# Fitting an antibody to the helical face of arsenate reductase

The starting design is an antibody Fv that lies along a helix of Streptomyces arsenate reductase.

Target: MEIWINPACSKCRSAVSLLDAEGADYTVRRYLEDVPSEDEIRAVLDRLGLEPWDITRTREAAAKELGLGEWARDAGARDRWITALAEHPGLIQRPIITADDGTAVVARTEEAVRDALSR

Starting design: VH: EVQLVESGGGLVQPGGSLRLSCAASGYILDDDLINWVRQAPGKGLEWVGMILPEFSYTRYNQKFKDRFTISVDKSKNTLYLQMNSLRAEDTAVYYCARDLGESFSLAFAYWGQGTLVTVSS VL: DIQMTQSPSSLSASVGDRVTITCRASKTIKSRLAWYQQKPGKAPKLLIYSASSLQSGVPSRFSGSGSGTDFTLTISSLQPEDFATYYCQQTKKVPLTFGQGTKVEIK

H: and L: mark the binder's heavy and light chains, each numbered sequentially; target residues have no prefix. CDR-H1 and CDR-H2 cover the helix from S10 to E22, with H:F55 and H:Y57 also reaching E110. CDR-H3 rests against D20, while L:K30 and L:K92 form salt bridges with D25.

Every structure and binding verdict here comes from prediction, not experiment.

## H:L52F/H:Y57R

Problem: H:L52 packs against S14 and S17. H:Y57 contacts L18, A21, E110 and R114 and hydrogen-bonds to E22. What do phenylalanine and arginine do here?

Solution: Predicted binding is sharply reduced, and no reliable pose emerges. Phenylalanine may crowd the helix, and arginine may repel R114.

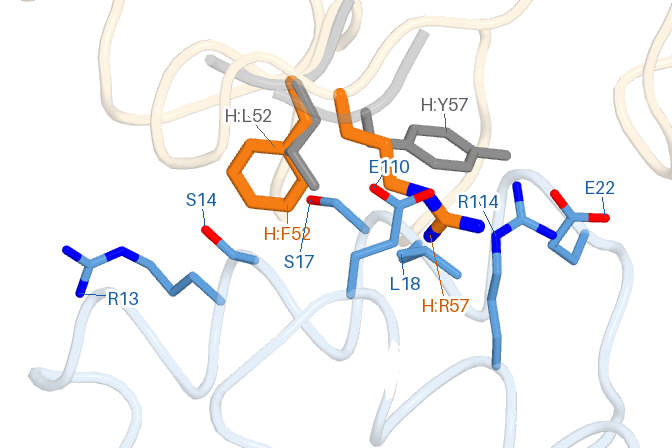
H:L52F/H:Y57R overlaid on the earlier pose near S14, S17, L18 and E22, with old side chains gray, new ones orange and target residues blue. Dashes in these pictures mark polar contacts in a single prediction; the discussion ignores those that don't recur across predictions.

## H:Y57F/H:S105G

Problem: H:Y57 offers its hydroxyl to E22, and H:S105 grazes D20. What happens without both hydroxyls?

Solution: Predicted affinity falls. H:F57 keeps L18, A21 and R114 but loses E22 and E110, while H:G105 still grazes D20. The missing hydrogen bond is a plausible cause.

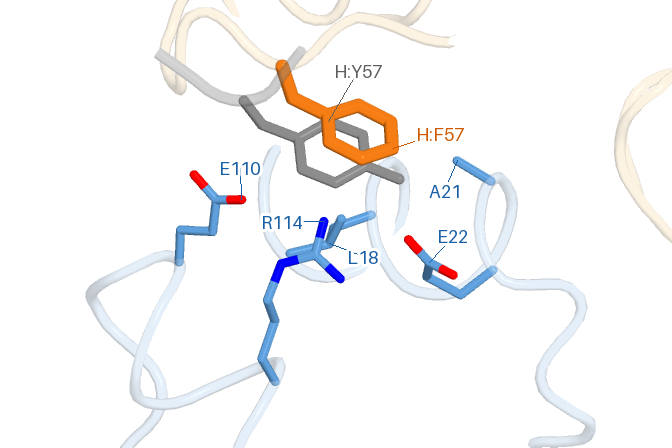
H:Y57F beside L18, A21, E22, E110 and R114.

## H:L106F/L:R32E/L:V94T

Problem: H:L106 packs against D20, L:R32 brushes it, and L:V94 meets A21 through packing and a backbone hydrogen bond. How does this triple mutant fare?

Solution: It is far less likely to bind, by the model, which finds no dependable pose. Placing glutamate near D20 may cause repulsion, though any of the three could contribute.

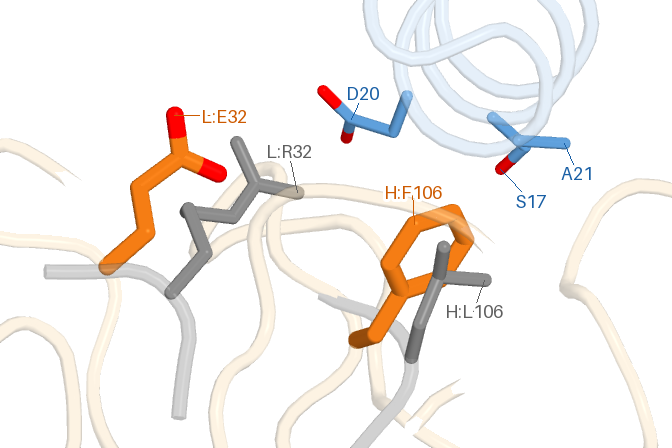
H:L106F/L:R32E near S17, D20 and A21.

## H:S103P/H:F104G

Problem: Neither CDR-H3 residue makes steady contact with the target. Do proline and glycine matter here?

Solution: Predicted binding is improved, and this mutant becomes the incumbent. H:P103 packs against V16, Y26 and V28, and the H:G104 backbone hydrogen-bonds to D20 and Y26. Rigid proline beside flexible glycine probably lets the loop turn onto this hydrophobic patch.

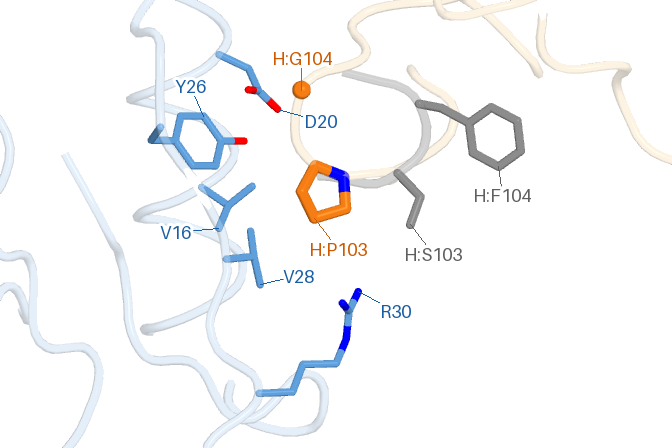
H:S103P/H:F104G near V16, D20, Y26 and V28, with the old binder overlaid on the new pose.

## H:D30N/H:D32E

Problem: H:D30 only skims S10, and H:D32 skims S17. What follows from neutralizing one and lengthening the other?

Solution: The mutant scores above the incumbent and replaces it. H:N30 now lies near S10 and S14, and H:E32 near R13 and S17. These faint contacts do not explain the gain.

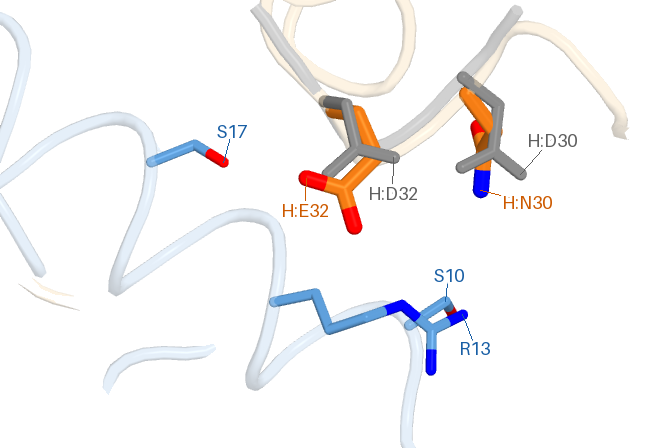
H:D30N/H:D32E beside S10, R13 and S17.

## H:R59M/H:P103T/L:T91I

Problem: H:R59 forms a salt bridge with E22, though close to the positive R114. H:P103 covers V16, Y26 and V28, and L:T91 brushes D20. Where do these substitutions lead?

Solution: Predicted affinity drops. Methionine cannot form the salt bridge, H:T103 keeps only V16, and L:I91 makes no steady contact. L:K92 also loses its bridge to D25, although L:R32 gains one. The losses at 59 and 103 are the likeliest causes.

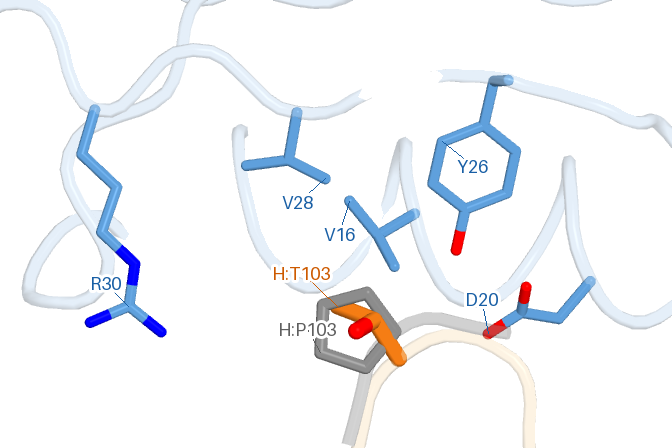
H:P103T near V16, Y26 and V28.

## H:F55I/H:L106F

Problem: H:F55 spans S14, L18, T109 and E110, while H:L106 sits against D20. What if the ring moves from one position to the other?

Solution: This mutant scores below the incumbent. H:F106 still packs against D20, but H:I55 retains only L18 and E110. A broad ring probably fills the space between the helices better than isoleucine.

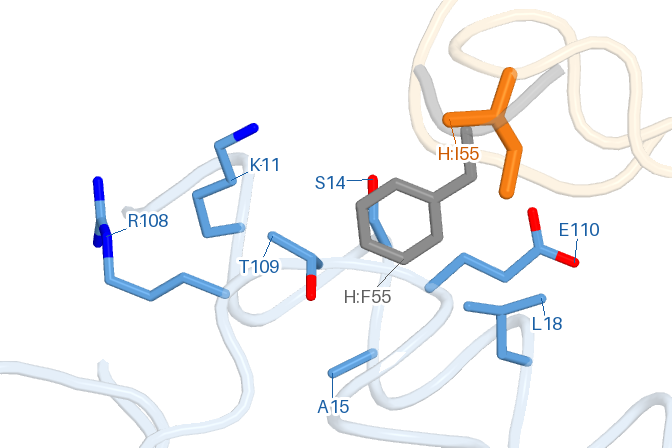
H:F55I among S14, L18, T109 and E110.

## H:D31G/H:L33F/H:S105T

Problem: H:D31 contacts S10, R13 and S14, with a salt bridge to R13 and a backbone hydrogen bond to S17. H:L33 packs against S17 and A21, and H:S105 grazes D20. What is the net effect?

Solution: Predicted binding is essentially unchanged, so the incumbent stays. H:G31 keeps the backbone bond, and H:F33 and H:T105 preserve their predecessors' contacts. H:N30 picks up S10 and R13, perhaps offsetting the lost salt bridge.

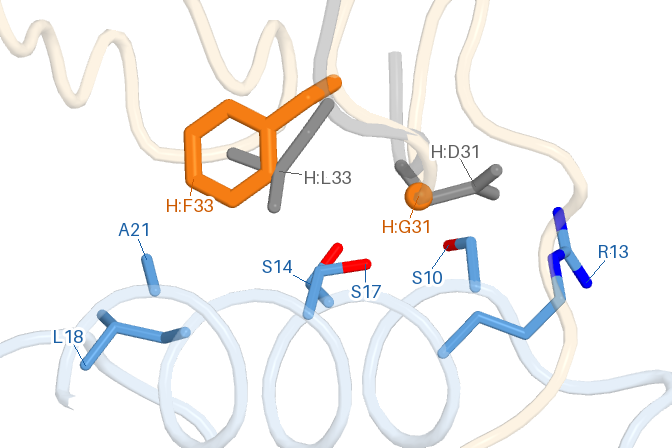
H:D31G/H:L33F along S10, R13, S17 and A21.

## H:E32D/H:E54D/L:I29V

Problem: H:E32 brushes R13 and S17, H:E54 forms a salt bridge with K11 and a hydrogen bond with S14, and L:I29 has no steady partner. What does shortening all three do?

Solution: Predicted affinity holds about level, and the incumbent remains. H:D54 keeps both polar interactions, suggesting that either acid can serve. The other two positions make little or no contact.

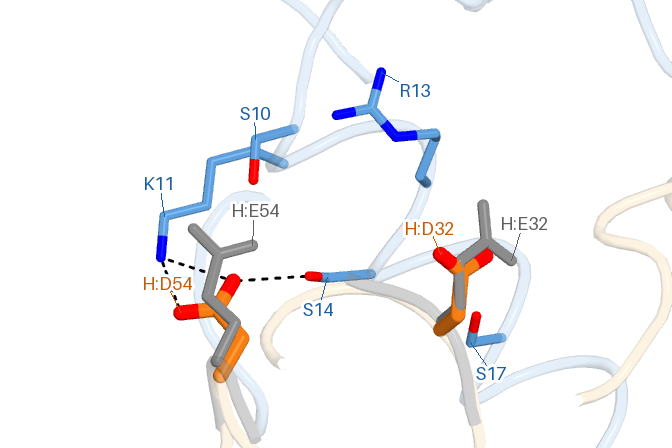
H:E32D/H:E54D near K11, R13, S14 and S17.

## H:D31G/H:E102V/L:K93Y

Problem: H:D31 still pairs with R13 and touches S10, S14 and S17. H:E102 grazes D20, and L:K93 has no steady contact. How does glycine fare in this company?

Solution: The mutant is more likely to bind, by the model, and becomes the incumbent. H:G31 again keeps its bond to S17 while H:N30 engages S10 and R13. H:V102 only grazes D20, and L:Y93 gains no contact. Removing an acid near D20 may ease repulsion, but no substitution can be credited alone.

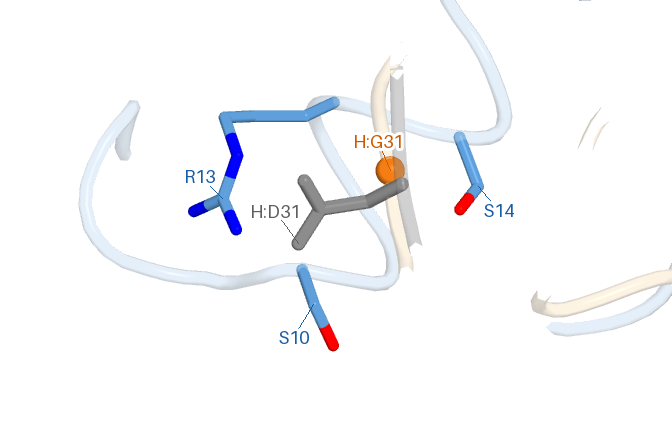
H:D31G beside S10, R13 and S14.

## H:L33G/H:P103L

Problem: H:L33 covers S17 and A21, and H:P103 sits on V16, Y26 and V28. What do glycine and leucine make of these sites?

Solution: Predicted binding is reduced. H:G33 hardly reaches S17, H:L103 leaves the patch and merely brushes R30, and H:G104 loses its bond to D20. As with threonine, the loss at 103 suggests that proline's shape matters.

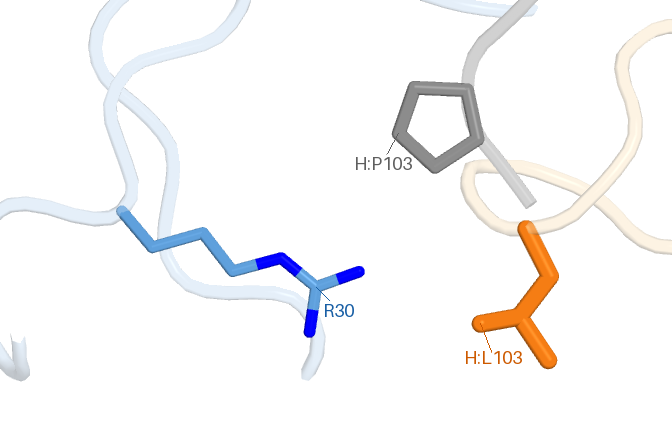
H:P103L near R30, with the old binder overlaid on the new pose.

## H:G31K/H:L52S/H:R59F

Problem: H:G31 hydrogen-bonds to S17, H:L52 packs against S14, S17 and L18, and H:R59 pairs with E22. What happens when all three change character?

Solution: Predicted affinity falls steeply. H:K31 reaches the A8 backbone, S10 and R13, but H:N30 loses its contacts. H:S52 scarcely touches S14, and H:F59 packs against L18, A21 and E22. The new contacts apparently cannot repay the lost leucine packing and salt bridge.

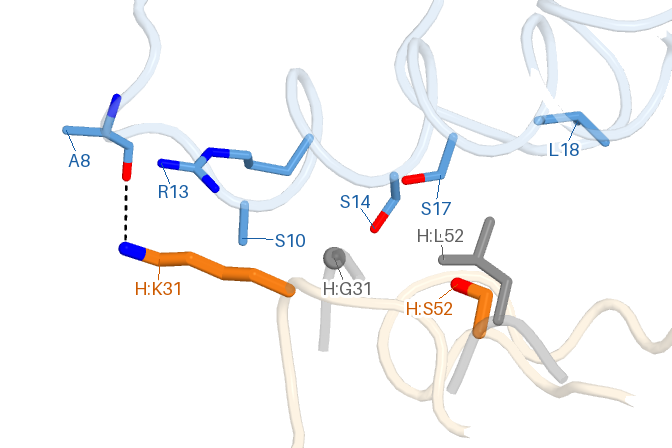
H:G31K/H:L52S near A8, S10, R13 and S14.

## H:L33S/H:M50K

Problem: H:L33 lies over S17 and A21, with H:M50 just touching A21. How do polar replacements behave?

Solution: The mutant scores far below the incumbent. H:S33 only skims S17, and H:K50 finds no charged partner by A21. As with glycine, a small residue at 33 probably leaves a gap, and lysine may add a cost for burying charge.

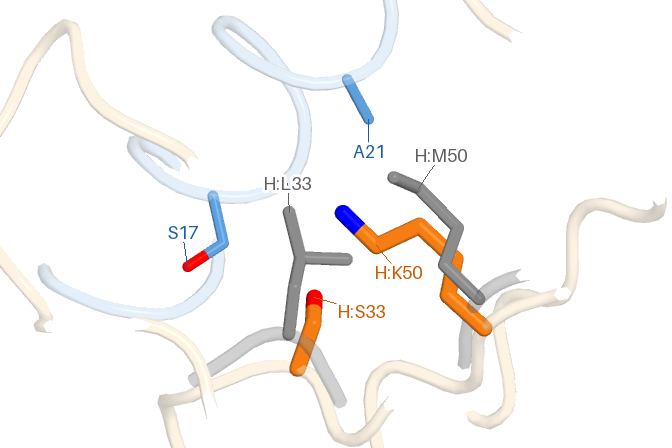
H:L33S/H:M50K beside S17 and A21.

## H:L52M/H:Y57N

Problem: H:L52 contacts S14, S17 and L18. H:Y57 packs against L18, A21, E110 and R114 and hydrogen-bonds to E22. How do methionine and asparagine compare?

Solution: Predicted binding is greatly reduced. H:M52 loses S17. H:N57 keeps L18 and hydrogen-bonds to E110, but gives up A21, E22 and R114. Tyrosine seems to supply a combination of ring and hydroxyl that none of its replacements matches.

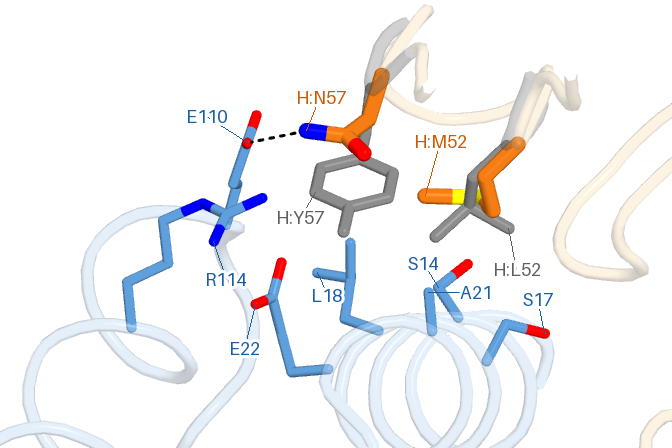
H:L52M/H:Y57N near S17, L18, E22 and E110.

## What this target wants

The best design carries H:D30N/H:D31G/H:D32E/H:E102V/H:S103P/H:F104G/L:K93Y. Its predicted binding is far better than the starting design's, with a confidently modelled interface.

Final design: VH: EVQLVESGGGLVQPGGSLRLSCAASGYILNGELINWVRQAPGKGLEWVGMILPEFSYTRYNQKFKDRFTISVDKSKNTLYLQMNSLRAEDTAVYYCARDLGVPGSLAFAYWGQGTLVTVSS VL: DIQMTQSPSSLSASVGDRVTITCRASKTIKSRLAWYQQKPGKAPKLLIYSASSLQSGVPSRFSGSGSGTDFTLTISSLQPEDFATYYCQQTKYVPLTFGQGTKVEIK

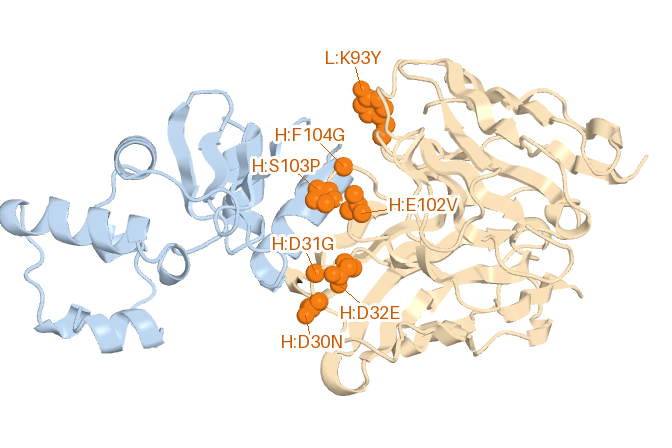
The final complex, with the target pale blue, the binder pale orange and side chains that differ from the start as orange spheres.

The predictions favor a hydrophobic core against the helix: leucine or phenylalanine at H:33, H:L52 over S14, S17 and L18, and the rings of H:F55 and H:Y57 reaching toward E110. In CDR-H3, they favor H:P103 followed by H:G104, pairing packing on V16, Y26 and V28 with backbone hydrogen bonds.

Around this core, they favor complementary polar groups. H:N30 and H:E32 meet R13, with glycine between them, and an acid at H:54 sits by K11 and S14. The H:Y57 hydroxyl and H:R59 engage E22, while L:R32 meets D20, and L:K30 and L:K92 pair with D25.

They disfavor small residues at H:33 or H:52, replacing the residues at H:55, H:57, H:59 or H:103, lysine at H:50 and an acid at L:32. Because every mutant combines substitutions, these position-by-position preferences remain inferences.